The target was the ArnR1-like winged helix-turn-helix domain-containing protein from Methanosarcinales.

Target sequence: MNYMDLTNDERKVLELLGKLHVSQNKNINEATIRKKLPSKYHGNLHETIKNLHKKGLLRYYRSQNYCLTDEGKKIAESLAIELFKKTYGDLRILLIM

Starting antibody Fv, with heavy chain (HC) and light chain (LC) each numbered sequentially: VH: QVQLVQSGAEVKKPGASVKVSCKAFGYNITDYDIHWVRQAPGQGLEWVGWINPDFDETRYAQKFQGRVTMTRDTSISTAYMELSRLRSDDTAVYYCARLLPSDSDDIFDYWGQGTMVTVSS VL: DIQMTQSPSSVSASVGDRVTIACQASQSINSYLNWYQQRPGKAPQLLIYKASTLQSGVPSRFSGSGSGTDFTLTINSLQPEDFATYYCQQDYYEYLTFGGGTKLEIK

Computed backbone of the complex, before any changes:
């Protein structure tokens, strides 16, 4: 999967799943994803999930529960690491000042 | 007002296949999994599998792997179960059901009326 | 696939009695255990979900308990309409498993 093909909504969902350590063996309910996302992403969430599934990054587990594929986990972890670096980079700027 | 209506009874010979339909009314079938459960005469319930009509994903009980195929046609709100290489011990009532996970907030089950499939020579 | 074992396979009791039905999973299913009631000639109906939560409309004489591998359905003050077969069913995994059933006969 080419990362450049992901929409912003798709990246935000994967980033969250990486932060929550969702994996091939750890599923998450769509309602829990919705609760933990900013409200601006709520309206498109189900369609975002369907698109991530079509791209082979999510796997349907059972009624509104999903887990990550091997490829999805790699991307989600990479995005979560980028969020961590941005967060701690911002903290370093504040501490210098 | 949710209702699942199944196709009529079938009589089949060993080695044949059967395809049972399940038409959903009162809700959008893409919103829930459809389960198939069978019950041989005088026997208990046996889960055959489920289909998610939206993702077109399936899971089958190990016993049925390789003999069962679940499909759907969302344009007519219908799910299907096809069982191949029939044997006499496949004789049963086959139910479709909208079963919700125990962790769901909307926990009403809905069952079709059942379809008797008889396998005899 | 995991095994779900119900006991007893049948029970005979009088109106007003207390009946206890056991269900055992071969591996932990946390509290992901449902109970169904099936009256003769009818499709099953959900009775209890998540081990202990009564479905809407189910009389309070029904109760469920347990977690992990061992679960119990209890009917207090048995009524004539409780003549049915009861099934436990796990939905912890992506596949479902029913127990073998317990037939309740009222004397």
């Amino acid at each position: 999967m080419n990362y450049m093909d992901l929409t912003n909504d798709e990246r935000k969902v994967l980033e969250l799943l990486g932060k929550l350590h969702v994996s091939q063996n750890k599923n998450i309910n769509e309602a829990t994803i919705r609760k933990k996302l900013p409200s601006k992403y709520h309206g498109n969430l189900h369609e975002t999930i369907k698109n991530l599934h079509k791209k082979g990054l999510l796997r349907y587990y059972r009624s509104q529960n999903y887990c990550l594929t091997d490829e999805g986990k790699k991307i989600a972890e990479s995005l979560a690491i980028e969020l961590f670096k941005k967060t701690y980079g911002d903290l370093r700027i504040l501490l210098i000042m | 007002q949710v209702q699942l209506v199944q196709s009529g009874a079938e009589v089949k010979k060993p080695g044949a296949s059967v395809k049972v339909s399940c038409k959903a009314f009162g809700y959008n079938i893409t919103d829930y999994d459809i389960h198939w459960v069978r019950q041989a005469p005088g026997q208990g319930l046996e889960w055959v599998g489920w289909i998610n009509p939206d993702f077109d994903e399936t899971r089958y009980a190990q016993k049925f792997q390789g003999r069962v195929t679940m499909t759907r046609d969302t344009s007519i709100s219908t799910a299907y179960m096809e069982l191949s290489r029939l044997r006499s011990d496949d004789t049963a009532v086959y139910y479709c059901a909208r079963l919700l996970p125990s962790d769901s907030d909307d926990i009403f089950d809905y069952w079709g009326q059942g379809t008797m499939v008889t396998v005899s020579s | 696939d995991i095994q779900m074992t119900q006991s007893p396979s049948s029970v005979s009791a009088s109106v007003g009695d207390r009946v206890t039905i056991a269900c055992q999973a071969s591996q932990s299913i946390n509290s992901y255990l449902n109970w169904y009631q099936q009256r003769p000639g009818k499709a099953p109906q959900l009775l209890i979900y998540k081990a202990s939560t009564l479905q809407s409309g189910v009389p309070s004489r029904f109760s469920g308990s347990g977690s992990g591998t061992d679960f119990t359905l209890t009917i207090n003050s048995l009524q004539p309409e409780d003549f049915a077969t009861y099934y436990c069913q796990q939905d912890y995994y992506e596949y479902l498993t029913f127990g073998g059933g317990t037939k309740l006969e009222i004397k």

All structures and binding effects described here were computed, not measured.

## Variant 1

HC Asp33→Glu with HC Glu57→Asp lowered predicted affinity relative to the starting design. Asp33, in CDR-H1, had hydrogen-bonded to target Tyr60 and Ser63, and Glu57, in CDR-H2, to target His53. Both mutations conserved charge, suggesting that side-chain length mattered, although the variant could not be placed reliably on the target.

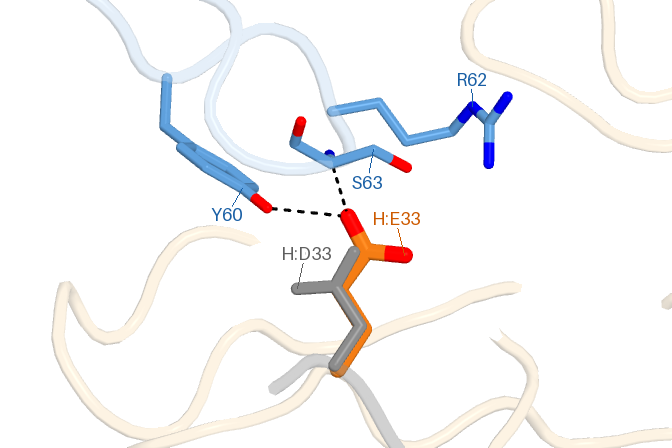
HC Asp33→Glu, with the old side chain gray, the new one orange, and target Tyr60, Arg62 and Ser63 blue. Here and below, any dashes link polar atoms that lie close in one sampled model; the text counts only contacts that most of the models share.

## Variant 2

With HC Asp33→Lys and HC Pro101→Thr, the antibody was predicted to bind more weakly. Pro101, in CDR-H3, had rested against target Ser63. The new contacts were uncertain, but a lysine side chain could not have accepted hydrogen bonds as Asp33 did.

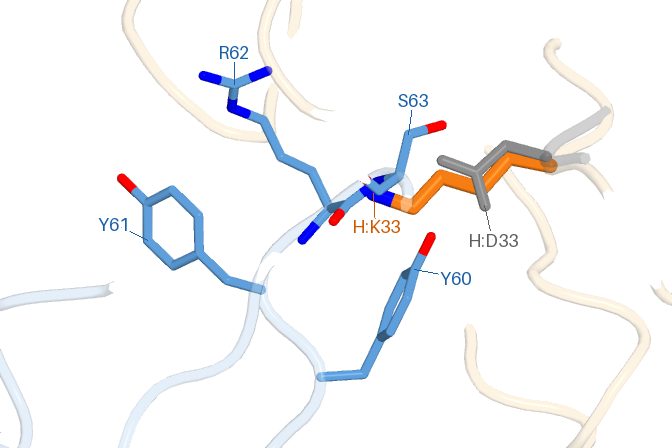
HC Asp33→Lys, overlaid on the earlier pose, with target Tyr60, Tyr61, Arg62 and Ser63.

## Variant 3

HC Trp50→Tyr and HC Glu57→Phe were together expected to reduce affinity. Trp50, in CDR-H2, had lain across the target strand residues Tyr60, Tyr61 and Arg62. No dependable pose emerged; tyrosine may have covered less of that strand, or phenylalanine may have crowded target His53 and Tyr60.

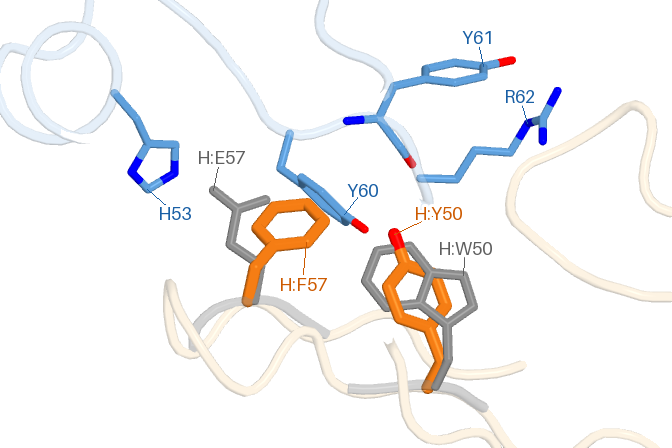
HC Trp50→Tyr and Glu57→Phe, overlaid on the earlier pose, with target His53, Tyr60, Tyr61 and Arg62.

## Variant 4

After HC Glu57→Gln and HC Arg59→Gln, predicted affinity fell. HC Arg59 had hydrogen-bonded to the backbone of target Tyr60 while sitting near another positive charge, target Arg59. Any relief of that repulsion apparently failed to offset the pair's costs, which the uncertain model did not identify.

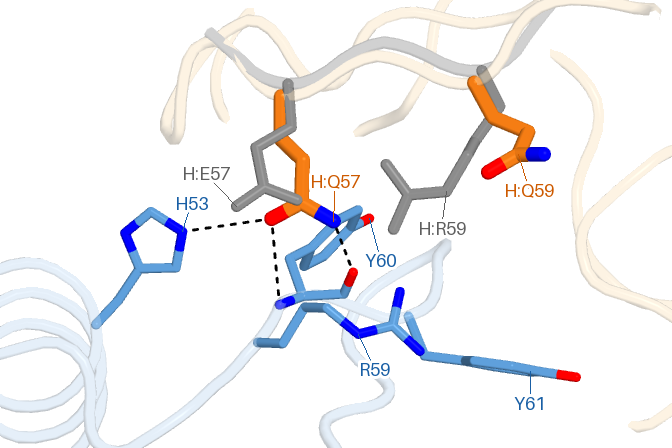
HC Glu57→Gln and Arg59→Gln beside target His53, Arg59, Tyr60 and Tyr61.

## Variant 5

Combining HC Asn52→Ser with HC Ile107→Leu gave weaker predicted binding. Asn52, in CDR-H2, had packed against and hydrogen-bonded to target Tyr60, whereas Ile107 had made no consistent contact. Serine's shorter reach was a plausible cause, though the new geometry remained unresolved.

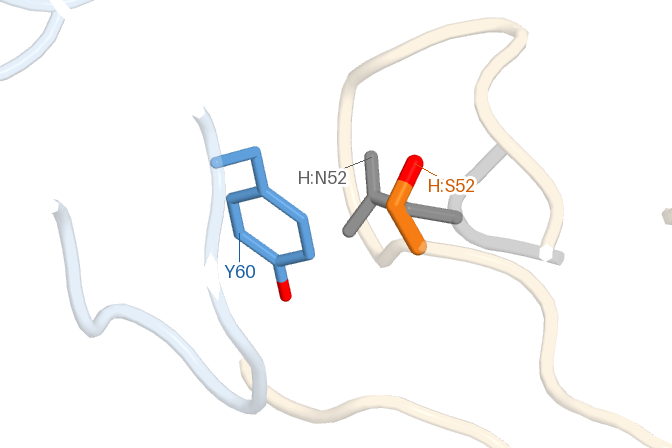
HC Asn52→Ser next to target Tyr60.

## Variant 6

HC Asn52→Ile plus LC Tyr93→Trp was expected to reduce affinity. Isoleucine lacked the amide that had bonded to target Tyr60, and tryptophan enlarged a CDR-L3 residue that had only grazed target Tyr61 and Arg62. Either could have contributed, and the model offered no trustworthy new contacts.

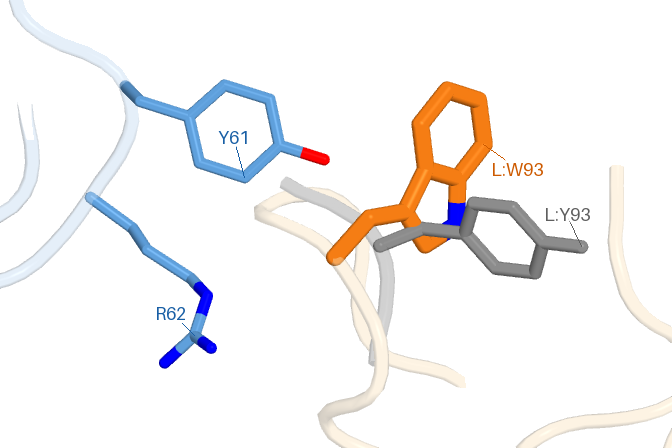
LC Tyr93→Trp, overlaid on the earlier pose, with target Tyr61 and Arg62.

## Variant 7

The variant carrying HC Asp54→Gly and LC Glu94→Leu was predicted to bind more weakly. Asp54 had formed a hydrogen bond with target His46 and a salt bridge with target Lys50, while Glu94 had paired with target Arg59. The pose was unclear, but removing both carboxylates probably cost charge complementarity.

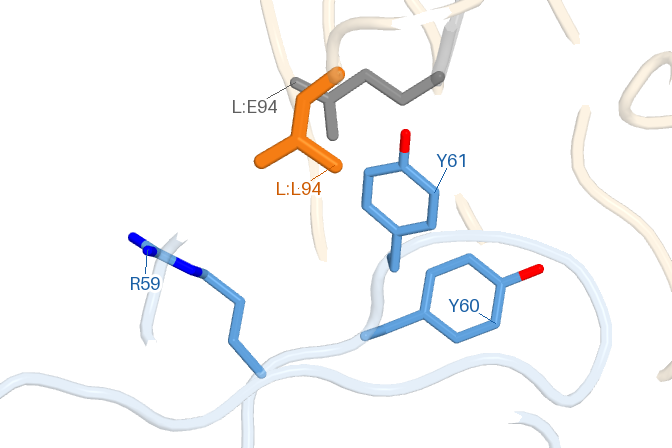
LC Glu94→Leu near target Arg59, Tyr60 and Tyr61.

## Variant 8

When HC Asp33→Ile accompanied LC Tyr92→Ile, predicted affinity fell. Tyr92 had only brushed target Tyr61 and Arg62. Although no reliable placement was obtained, a nonpolar side chain at HC position 33 seemed a poor partner for the hydroxyls of target Tyr60 and Ser63.

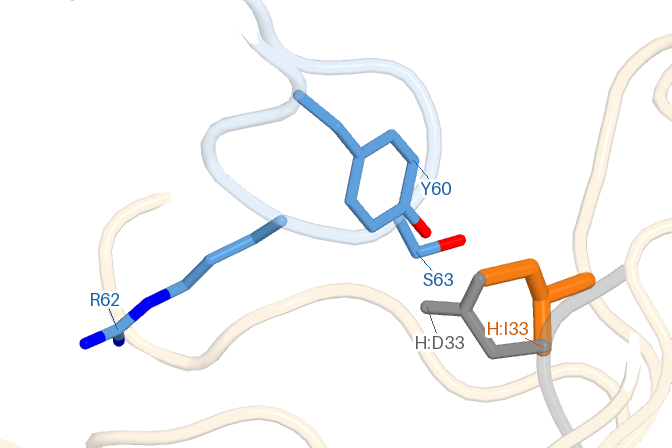
HC Asp33→Ile with target Tyr60, Arg62 and Ser63.

## Variant 9

HC Asp54→Lys with HC Pro101→Met was expected to reduce affinity, so the starting design remained the running best. Reversing the charge opposite target Lys50 probably turned attraction into repulsion. The structure was too uncertain to show whether methionine kept proline's contact with target Ser63.

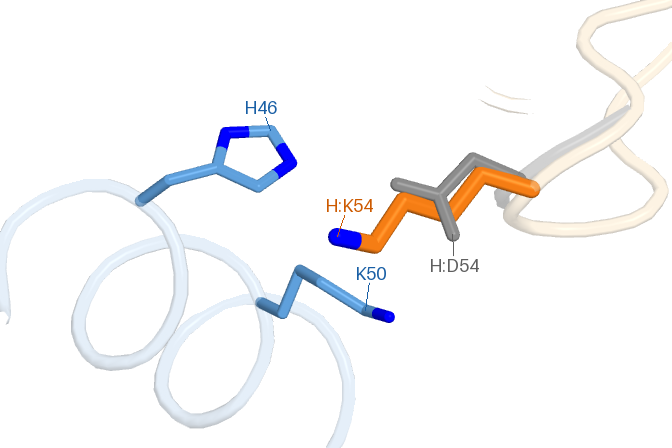
HC Asp54→Lys, overlaid on the earlier pose, with target His46 and Lys50.

## Variant 10

With HC Glu57→Ala and LC Tyr32→Trp, predicted affinity rose, and this variant became the running best. Ala57 still lay against target Tyr60 but gave up glutamate's contacts with target His53. In CDR-L1, Tyr32 had skimmed target Arg62, and Trp32 made no lasting contact.

Elsewhere, HC Asp103 gained a hydrogen bond to target Asn29. HC Asp33 lost its bond to the side chain of target Ser63, HC Pro101 left that serine, and HC Arg59 lost its bond to the target Tyr60 backbone. These contacts did not readily explain the gain.

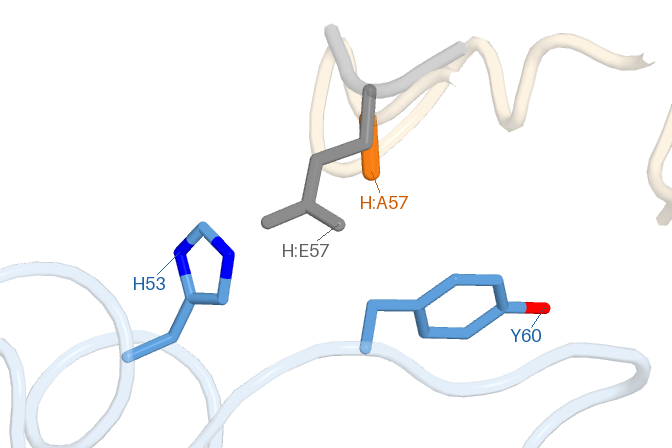
HC Glu57→Ala beside target His53 and Tyr60.

## Variant 11

LC Trp32→Arg and LC Tyr93→Gly were expected to enhance affinity over variant 10, and both were carried forward. Gly93 kept the backbone hydrogen bond to target Arg62 that Tyr93 made in the running best, so that bond needed no ring. Arg32 brought a like charge near the same arginine. HC Pro101 regained contact with target Ser63, while LC Glu94 lost its contacts with target Arg59 and Tyr61. The reason for the improvement remained unclear.

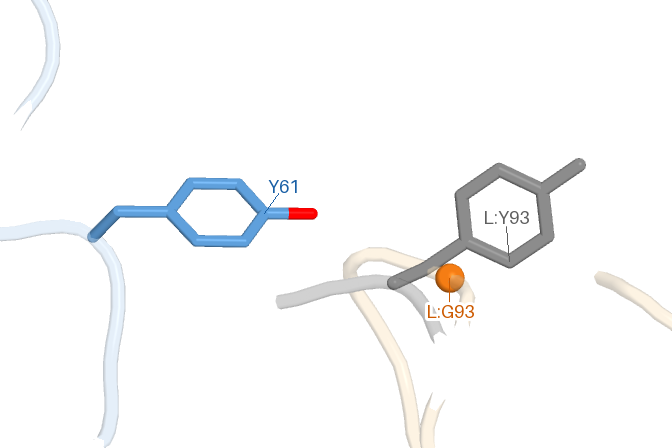
LC Tyr93→Gly near target Tyr61.

## Variant 12

Adding HC Asp31→Ala and HC Pro101→Leu gave a variant predicted to bind more tightly, which became the running best. Asp31, in CDR-H1, had scarcely reached target Gln64, whereas Ala31 hydrogen-bonded to it through its own backbone. Leu101 leaned on target Arg62 instead of Ser63.

HC Asp103 gained a salt bridge with target Arg62, a hydrogen bond to target Ser63 and a backbone hydrogen bond to target Asn29. LC Glu94 and Leu96 lost contacts with target Arg62. Replacing the rigid proline may have let CDR-H3 settle more favorably, but neither mutation was tested alone.

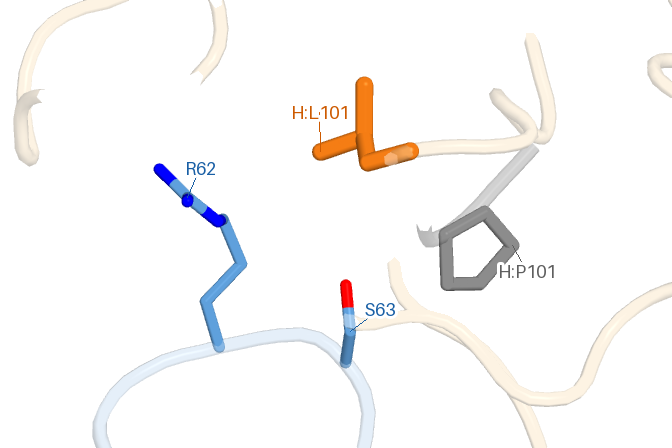
HC Pro101→Leu with target Arg62 and Ser63.

## Variant 13

After HC Asn52→Lys and LC Asp91→Ala, predicted affinity fell sharply. Lys52 still touched target Tyr60 but made no hydrogen bond, and Ala91 lacked the backbone bond that Asp91 had made to target Arg62. HC Asp54 also lost its salt bridge with target Lys50, and HC Trp50 its contact with target Tyr61. The long, positive lysine may have disturbed its CDR-H2 neighbors.

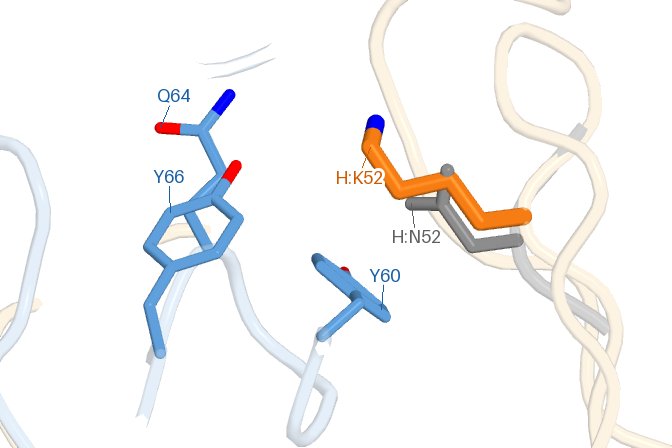
HC Asn52→Lys among target Tyr60, Gln64 and Tyr66.

## Variant 14

HC Asn52→Ser with HC Asp54→Leu was predicted to bind more weakly than the running best. Ser52 met target Tyr60 without a hydrogen bond, and Leu54 only grazed target His46 and Lys50, aspartate's former polar partners. HC Phe55, Ala57 and Asp103 lost contacts with target His46, Tyr60 and Ser63, respectively, suggesting a wider loosening.

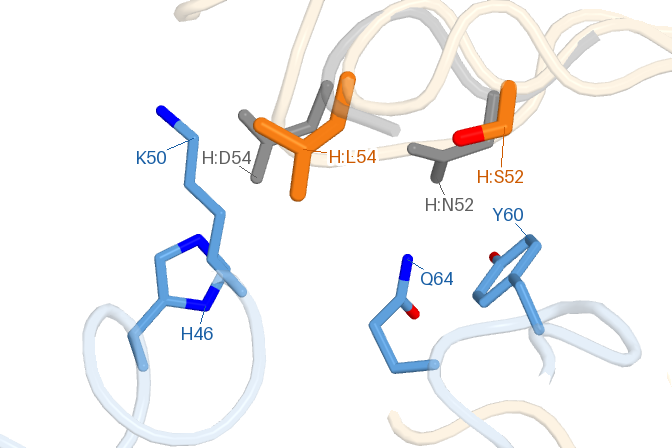
HC Asn52→Ser and Asp54→Leu with target His46, Lys50, Tyr60 and Gln64.

## Variant 15

HC Asn52→Asp and LC Gly93→Asn were expected to reduce affinity greatly, and no credible pose resulted. Aspartate removed a hydrogen-bond donor beside target Tyr60 and added negative charge near HC Asp54. Asparagine might also have disfavored the backbone shape with which Gly93 bonded to target Arg62.

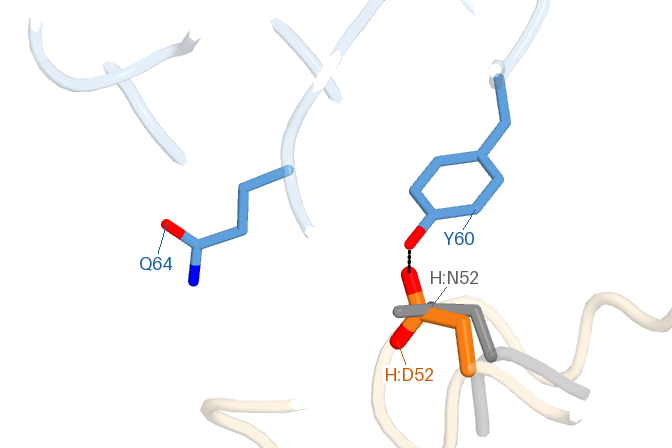
HC Asn52→Asp beside target Tyr60 and Gln64.

## Variant 16

With HC Phe55→His and HC Asp103→Trp, predicted affinity fell steeply. Phe55 had nestled among target His46, Lys50 and His53 on a helix and target Tyr60 and Tyr66 on the strands. Asp103 had engaged target Asn29, Arg62, Ser63 and Asn65. The new arrangement was uncertain, but the smaller, more polar histidine probably suited that pocket less well, and tryptophan could not replace the salt bridge.

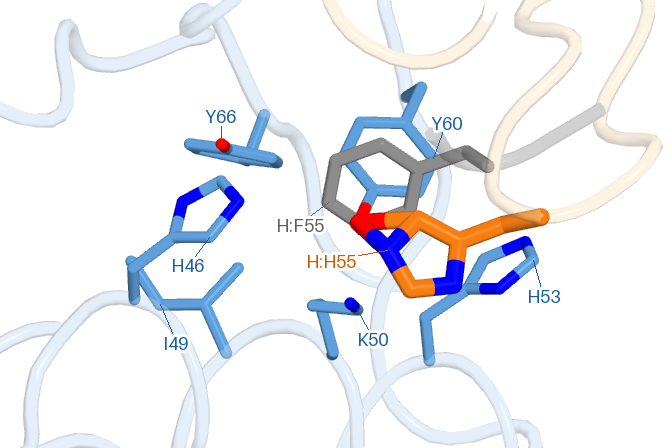
HC Phe55→His among target His46, Ile49, Lys50, His53, Tyr60 and Tyr66.

## Final design

Variant 12 was the best overall and was predicted to bind far more tightly than the starting design, with moderate confidence in its modelled interface. It carried HC Asp31→Ala, Glu57→Ala and Pro101→Leu, plus LC Tyr32→Arg and Tyr93→Gly.

Final sequence: VH: QVQLVQSGAEVKKPGASVKVSCKAFGYNITAYDIHWVRQAPGQGLEWVGWINPDFDATRYAQKFQGRVTMTRDTSISTAYMELSRLRSDDTAVYYCARLLLSDSDDIFDYWGQGTMVTVSS VL: DIQMTQSPSSVSASVGDRVTIACQASQSINSRLNWYQQRPGKAPQLLIYKASTLQSGVPSRFSGSGSGTDFTLTINSLQPEDFATYYCQQDYGEYLTFGGGTKLEIK

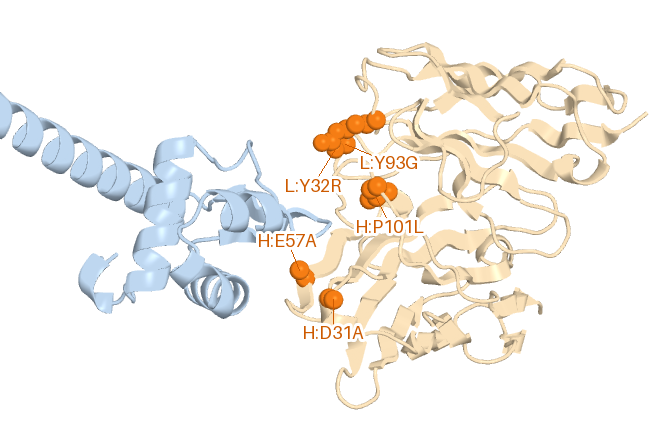
The final complex, with the target pale blue, the antibody pale orange and side chains that differ from the start as orange spheres.

## What the predictions favored

The predictions favored a heavy-chain grip on target Tyr60 through Ser63 and the neighboring helix. Aromatic HC Trp50 and Phe55 supplied packing, and HC Asp33 and Asn52 supplied short polar side chains for target Tyr60. Acidic HC Asp54 and Asp103 paired with target Lys50 and Arg62, respectively. HC Arg59 and LC Glu94 contacted target Tyr61, while the backbones of LC Asp91 and Gly93 bonded to target Arg62.

Around this core, the favored combination had small residues at HC 31, HC 57 and LC 93, leucine at HC 101 and arginine at LC 32. Mutations always came in pairs, so individual preferences remained inferences. The predictions argued most consistently against replacing HC Asp33, Asn52 or Asp54, and on thinner evidence against shrinking the two aromatics or removing the HC Asp103 carboxylate.